The starting design is a 118-residue nanobody against ribonuclease H from Mycena albidolilacea.

Target: MGNGAGGIWTATKFAPPAGSANPQDVFAVRRVAAVKSVPFQRFCLRRRHANSPECAPAGLRTMCVFADGACINNGSTTVAPQAGCGFVFNRAQGGTVGFPLEKEGPDGLGHAHTSNRAELRAVIGALEFRSWWGERWERIVIVTDSTYVAGGATEWIRIWAGRKWVKSSGSKVQNQDLWELLSAKIGGYAEGGCEISFWSVPRKYNQEADGAATAAAAREGLQSYQKQTGILV

Starting nanobody: QVQLQESGGGLVQPGGSLRLSCAASGSTSSISAMGWYRQVPGKERELVATITSNGKTNFADSARGRFTISRGNAKNTVYLQMNNLKPEDTAVYYCWSFLRGYVDTDTWGQGTQVTVSS

Folding the sequences together gives this model.
């Protein structure tokens, strides 16, 4: 019963080979066979790294997705904050997705727009976009410049759940609805034989996702939570 | 750390055109988007148009089709070309920049008055 969180799934941290900071040195765009014989491009772990001890567990069929969130007027009390989400899963047309943050979470309640909420929502959007294990990926590496999301998904969520989502100050942990949803997605992927890992990188290596998120923040979002889904991409 | 300098506001006849300019100076490498908001007294400041550093644009419905937004060659200047101006376009126009750092921040210009006389 350790952390008291029963059923809380956490992601792992991705350890890039040789301490590389640049995802382009670790992943390459490749055409891959996909469901229903339509070839897709993906960011695939480069073959020279596939059996490297540094990419443990070695031998996993691995892809990455870049994710980011942005919030214009973040923290303002005079101009309404407006957030957007972005993720990038290939270099082809349609391989970059941007969507505005919705007003209500999956719990049906209103949630303030913040950068942290958008960054978390972008990851969930990427994992909901396709069931990536259906393409036989055994590991998805989420590349993010958010230490909040990477730290939360790999470490802090267990602590938060164990404390029933209350900080030591007595205030609620923010974004509980999305954290619980992300944990459930990680669990669903694990049941499909696919591990979710996080790689926190400098923002300069996440520019396409950043651009998609920023552009989406300029658009007004829907009232309610809706999945982002992709077909034949 | 970013300063915004607006120019190009003024008085124009209905149906006329006006070009607003905004130059960013200072620590501009972190700017991921620039654009324009406007404000009529007694109302909230509203978005008019944005452009990201990679060239994606967005427009409020009231501006779409009449206004265009572009960047200068150095990418630290943004222009708003306003055509077919109407009295309801009368407002203070604020240049806006969005800076991505480890804390996302917004920076505003001082505003420039656009008046469309009837």
């Amino acid at each position: 019963m350790g952390n008291g969180a029963g059923g809380i799934w956490t992601a792992t941290k991705f350890a890039p080979p040789a301490g590389s900071a640049n995802p382009q040195d670790v992943f390459a765009v490749r055409r891959v066979a996909a469901v229903k014989s339509v070839p897709f491009q993906r960011f695939c772990l480069r073959r020279r790294h596939a059996n490297s001890p540094e990419c443990a567990p070695a031998g996993l069929r691995t892809m990455c997705v870049f994710a980011d969130g942005a919030c214009i007027n973040n923290g303002s009390t005079t101009v309404a904050p407006q957030a957007g989400c972005g993720f990038v899963f290939n270099r082809a047309q349609g391989g970059t997705v941007g969507f505005p943050l919705e007003k209500e979470g999956p719990d049906g309640l209103g949630h303030a727009h913040t950068s942290n909420r958008a960054e978390l929502r972008a990851v969930i959007g990427a994992l909901e976009f396709r069931s990536w294990w259906g393409e036989r990926w055994e590991r998805i590496v989420i590349v993010t410049d958010s230490t909040y999301v990477a730290g939360g998904a790999t470490e802090w969520i267990r602590i938060w759940a164990g404390r029933k989502w209350v900080k030591s100050s007595g205030s609620k942990v923010q974004n509980q609805d999305l954290w619980e949803l992300l944990s459930a997605k990680i669990g669903g992927y694990a049941e499909g034989g696919c591990e979710i890992s996080f790689w926190s990188v400098p923002r300069k290596y996440n520019q396409e996702a950043d651009g998609a998120a920023t552009a989406a923040a300029a658009r007004e979002g829907l009232q309610s939570y809706q999945k982002q889904t992709g077909i034949l991409v | 750390q970013v300063q915004l300098q607006e120019s190009g506001g003024g008085l124009v006849q209905p149906g006329g055109s006006l070009r607003l300019s905004c130059a960013a100076s200072g620590s501009t490498s972190s700017i991921s988007a620039m654009g324009w908001y406007r404000q009529v007294p007694g109302k909230e400041r509203e978005l008019v148009a944005t452009i990201t550093s990679n060239g994606k644009t967005n427009f409020a419905d009231s501006a779409r089709g009449r206004f265009t937004i572009s960047r200068g060659n150095a990418k630290n200047t943004v222009y708003l070309q306003m055509n077919n101006l109407k009295p309801e376009d009368t407002a203070v126009y604020y240049c806006w920049s969005f800076l991505r750092g480890y804390v996302d921040t917004d920076t505003w210009g001082q505003g420039t008055q656009v008046t469309v006389s009837s």

Numbering runs sequentially along each chain, with no antibody scheme. All structures and binding changes here are computed predictions, not measurements.

The nanobody's CDR3 lies against the target's D68–I72 strand and the loop after it, with binder R100 reaching an acidic cluster. CDR2 rests on a target helix around A215 and A218.

## Trial 1: F98Q

With F98Q in CDR3, the nanobody is expected to be a weaker binder. F98 sits against target A70, C71, I72 and T214, a largely nonpolar patch that glutamine probably suits poorly. The variant has no reliable placement, so this is inferred from the old contacts.

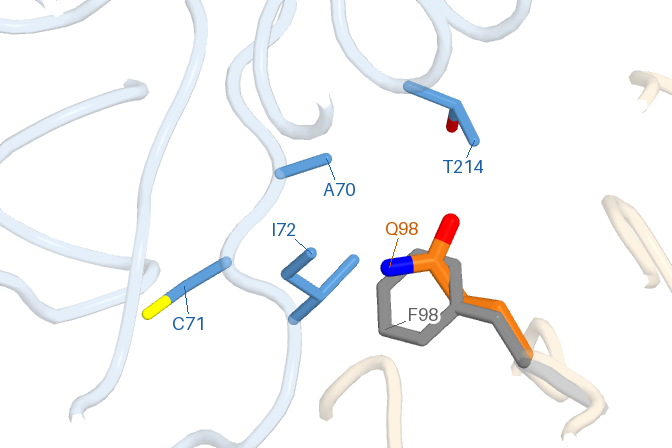
F98Q overlaid on the earlier pose, with the old side chain gray, the new one orange, and target A70, C71, I72 and T214 blue. Each close-up shows one of several predicted models, with close polar atoms joined by dashes; only those that persist from model to model count as bonds in the text.

## Trial 2: F98V

F98V is also expected to give a weaker binder than the start. Its pose is uncertain, but valine, though nonpolar, may be too short to cover the patch under the ring.

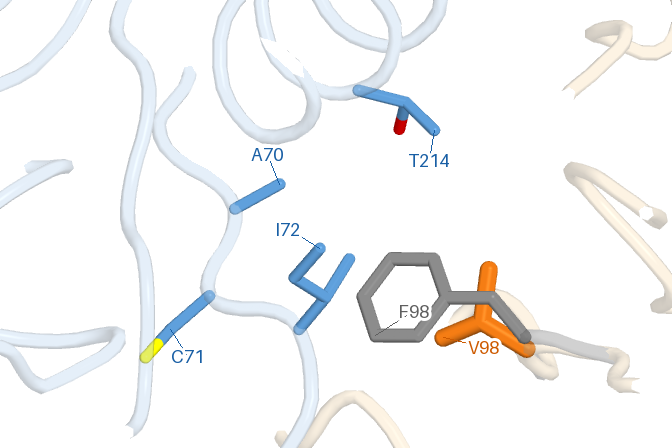
F98V on the earlier pose, with target A70, C71, I72 and T214.

## Trial 3: S32T

The CDR1 swap S32T is expected to make a weaker binder. Serine only grazes target T214, and threonine cannot be placed with confidence, so the contacts don't explain the loss.

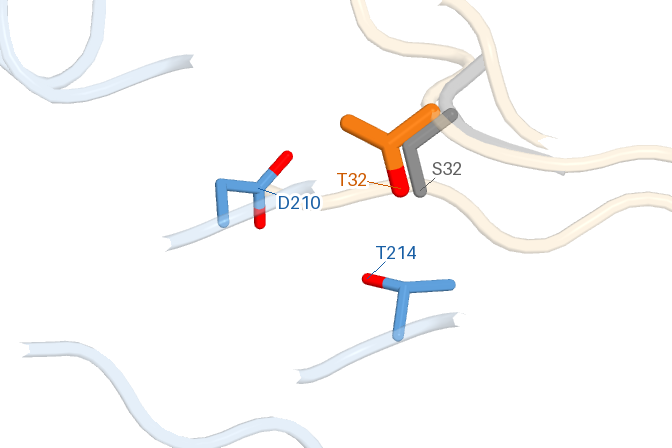
S32T with target D210 and T214.

## Trial 4: R100N

A weaker binder is expected from R100N. This CDR3 arginine forms salt bridges with target D68, E119 and D210 and hydrogen-bonds to the G69 backbone. No clear pose emerges for the shorter, neutral asparagine, but losing those partners probably outweighs any relief from repulsion by target R203.

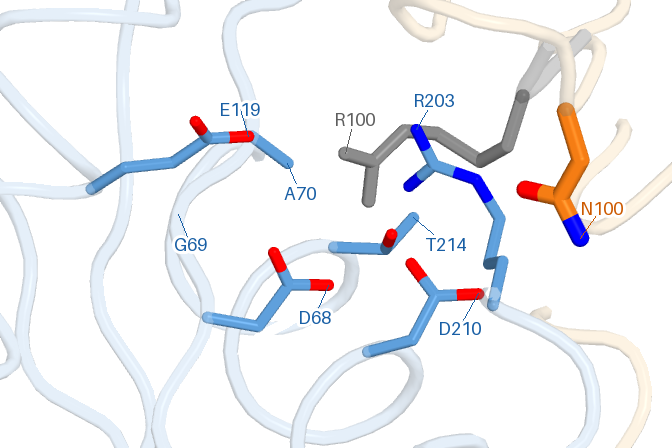
R100N on the earlier pose, with target D68, G69, E119, R203 and D210.

## Trial 5: D106S

The D106S variant is expected to be a weaker binder. D106, in CDR3, rests against target N73 and hydrogen-bonds to its backbone. Serine may not reach that far, though its position is unresolved.

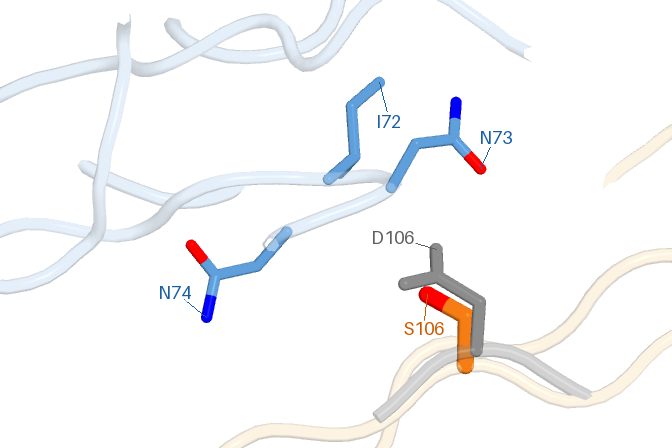
D106S on the earlier pose, with target I72, N73 and N74.

## Trial 6: K56L

With K56L in CDR2, the nanobody is expected to be a stronger binder, and it becomes the best design so far. Both side chains lie against target A215. Leucine plausibly suits that small nonpolar residue better, covering it without bringing a charge along.

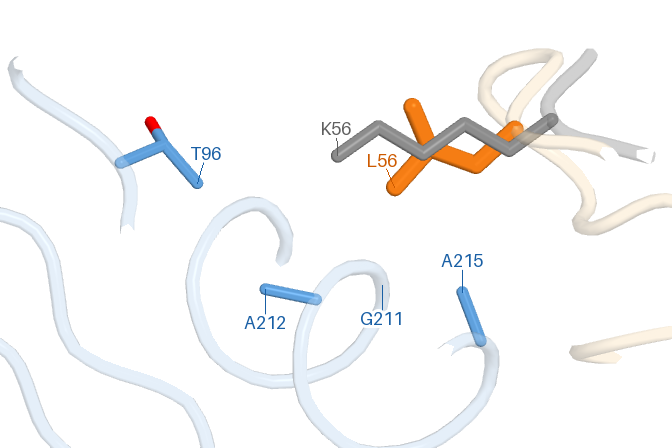
K56L with target G211, A212 and A215.

## Trial 7: S32P

Adding S32P to the K56L design is expected to make a much weaker binder. Serine brushes target D210 and T214, too lightly to explain the drop. Proline might distort CDR1, but there is no dependable pose to check.

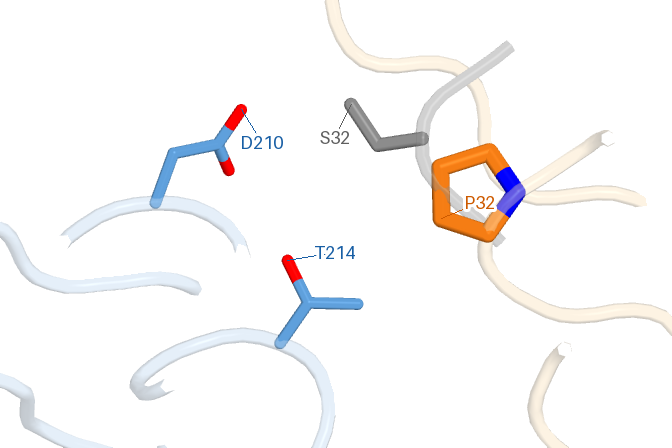
S32P with target D210 and T214.

## Trial 8: S32R/F98Y/L99R

Together, S32R/F98Y/L99R are expected to give a much weaker binder. Beforehand, S32 skims target D210 and T214, F98 covers C71, I72 and T214, and L99 has no consistent partner. The new contacts are uncertain, and this trial cannot separate the added charges from the altered ring.

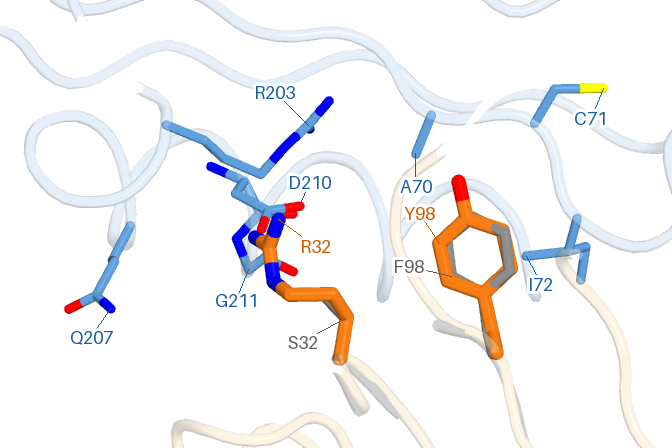
F98Y and S32R on the earlier pose, with target C71, I72, R203 and D210.

## Trial 9: F98Y

F98Y alone is expected to produce a much weaker binder, so it does harm even without the arginines. Tyrosine adds just a hydroxyl to the ring facing target C71, I72 and T214. The pose is unsettled, but that group may lack room or a hydrogen-bond partner.

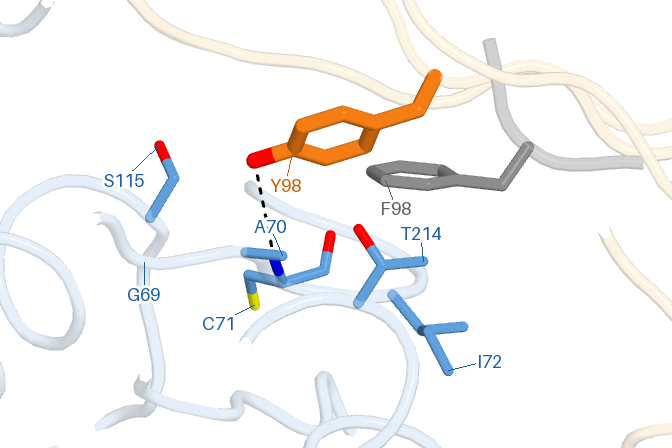
F98Y with target A70, C71, I72 and T214.

## Trial 10: D106E

A much weaker binder is expected with D106E. Glutamate keeps the charge but adds a carbon, which may spoil aspartate's fit against the backbone of target N73. Its own contacts cannot be assigned.

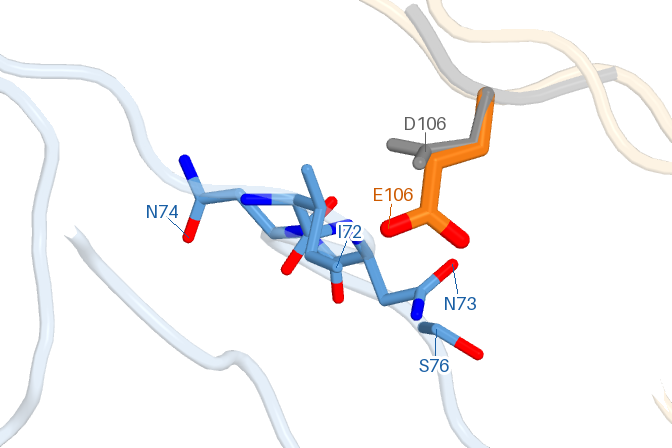
D106E on the earlier pose, with target I72, N73, N74 and S76.

## Trial 11: W96Y

The CDR3 variant W96Y is expected to be a much weaker binder. Tryptophan both leans on target I72 and hydrogen-bonds to N73. Tyrosine's smaller ring and differently placed donor probably cannot do both jobs, although no trustworthy pose confirms this.

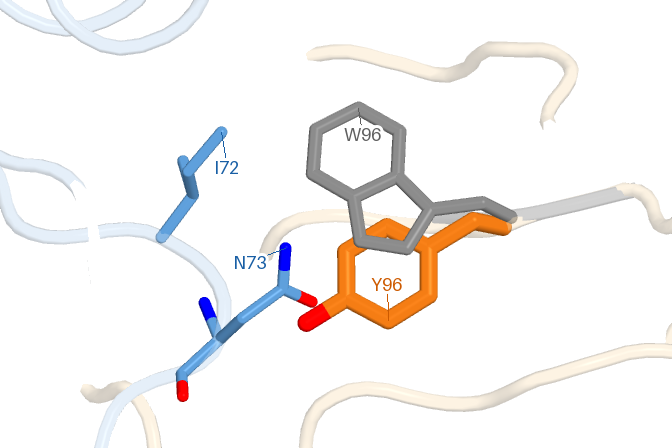
W96Y on the earlier pose, with target I72 and N73.

## Trial 12: F98L

F98L is expected to make a much weaker binder, again without a settled pose. Since glutamine, valine and tyrosine also lose, the patch at target C71, I72 and T214 seems to prefer a flat, wholly nonpolar ring.

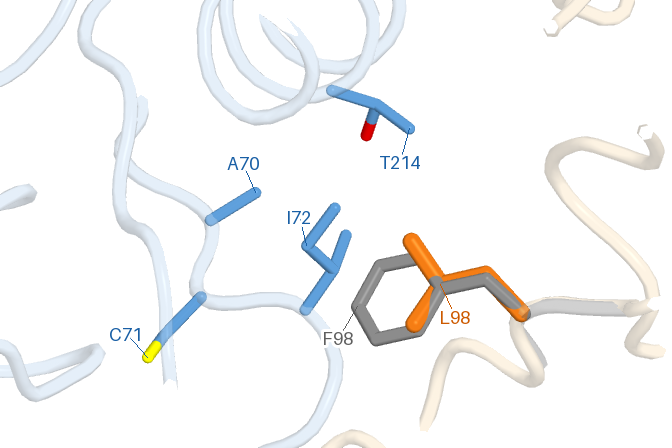
F98L on the earlier pose, with target A70, C71, I72 and T214.

## Trial 13: D106N

With D106N, the nanobody is expected to be a much stronger binder, and the best design so far becomes K56L/D106N. Asparagine keeps the contact with target N73 and the hydrogen bond to its backbone, so new partners don't explain the gain.

The likely benefit is keeping aspartate's size while dropping a charge that is costly to bury. That fits the other swaps here: serine is neutral but shorter, and glutamate is both longer and charged.

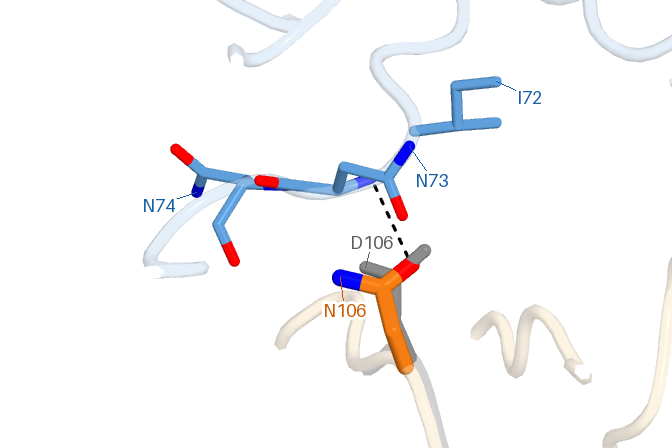
D106N with target I72, N73 and N74.

## Trial 14: L56H/F98P/G101E

L56H/F98P/G101E is expected to be a much weaker binder than the best design so far. It replaces the leucine on target A215, the ring on the A70–I72 patch, and a glycine lightly touching target R203. Earlier trials make F98P a suspect, but with combined swaps and no reliable pose, blame cannot be assigned.

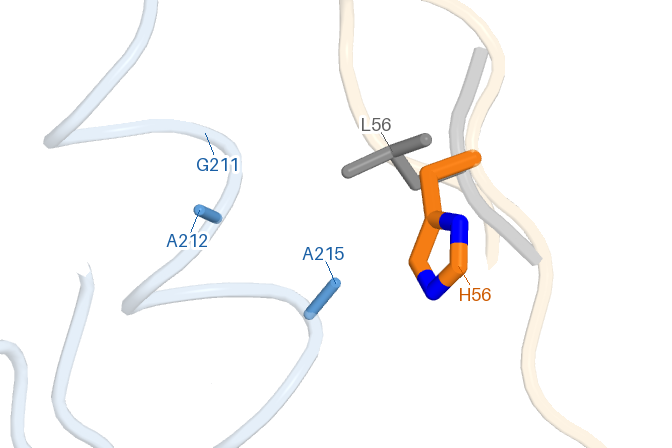
L56H on the earlier pose, with target G211, A212 and A215.

## Trial 15: S32L

S32L is expected to yield a weaker binder. The nanobody sits differently, with leucine grazing target R219 whereas serine lies near D210 and T214. The shift suggests that the earlier arrangement accommodates leucine poorly.

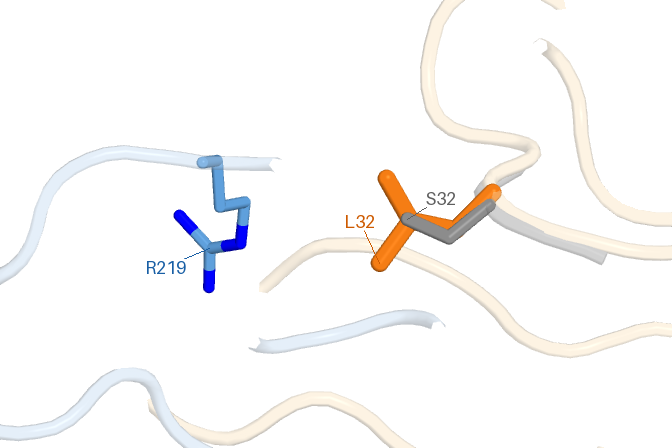
S32L with target R219, the old binder overlaid on the new pose.

## Trial 16: S32G

A much weaker binder is expected from S32G, whose placement is uncertain. Serine's faint contacts with target D210 and T214 explain little. Because smaller and larger replacements both lose, its compact hydroxyl side chain or its effect on loop shape may matter.

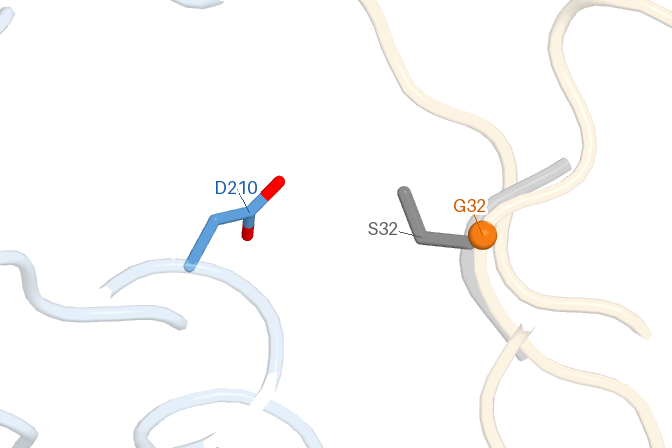
S32G on the earlier pose, with target D210.

## Trial 17: S30G/N58T/Y102P

S30G/N58T/Y102P is expected to be a stronger binder, and all three swaps are kept. In CDR2, N58 hydrogen-bonds to the backbone of target A218, while T58 bonds to that of A215. Both lie against target A218 and R219. Binder positions 30 (CDR1) and 102 (CDR3) make no consistent target contact before or after, though glycine and proline could alter the loops' shapes.

Elsewhere, binder S32 gains a hydrogen bond to target D210, and binder T52 and L56 now meet target G211. Meanwhile, F98 loses contact with target A70, and R100 loses its salt bridge to target E119. The gain may come from this resettling, and no single swap can take the credit.

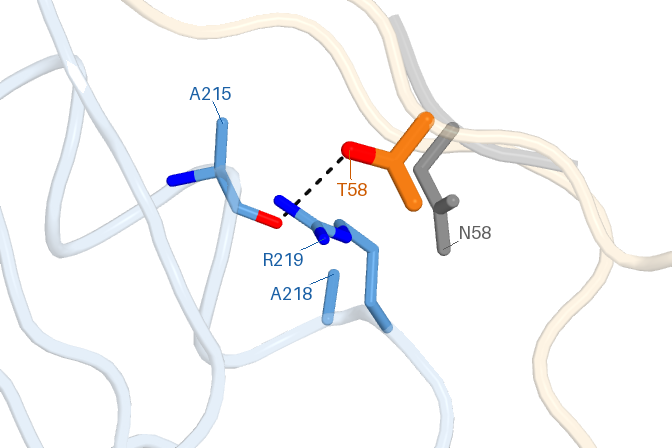
N58T with target A215, A218 and R219.

## The resulting design

The overall best is S30G/K56L/N58T/Y102P/D106N. It is expected to be a much stronger binder than the start, and its interface is predicted with confidence.

Final sequence: QVQLQESGGGLVQPGGSLRLSCAASGSTSGISAMGWYRQVPGKERELVATITSNGLTTFADSARGRFTISRGNAKNTVYLQMNNLKPEDTAVYYCWSFLRGPVDTNTWGQGTQVTVSS

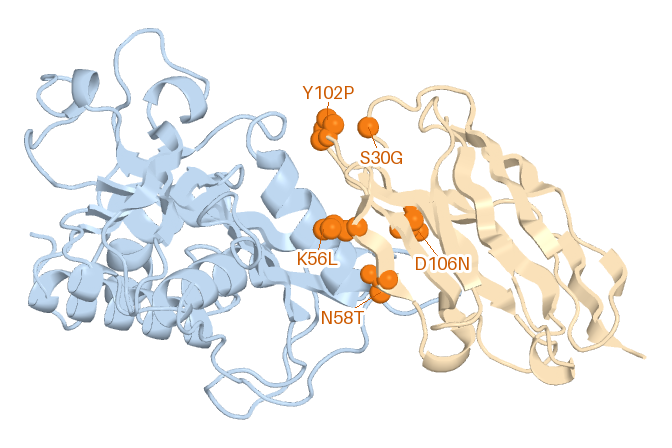
The final complex, with the target pale blue, the binder pale orange, and side chains that differ from the start as orange spheres.

## What this target wants

In the binder's CDR3, the predictions favor tryptophan at 96 against target I72 and N73, phenylalanine at 98 on C71, I72 and T214, and arginine at 100 reaching D68 and D210. At 106 they favor neutral asparagine against the backbone of target N73.

Along the target helix, they favor nonpolar leucine at binder position 56 and serine at 32. Threonine at 58 is supported only in company with G30 and P102.

They argue against replacing S32, W96, F98 or R100, and against shortening or lengthening the side chain at 106. Conservative-looking swaps deserve particular caution here, since F98Y, W96Y and D106E each bring a large predicted loss.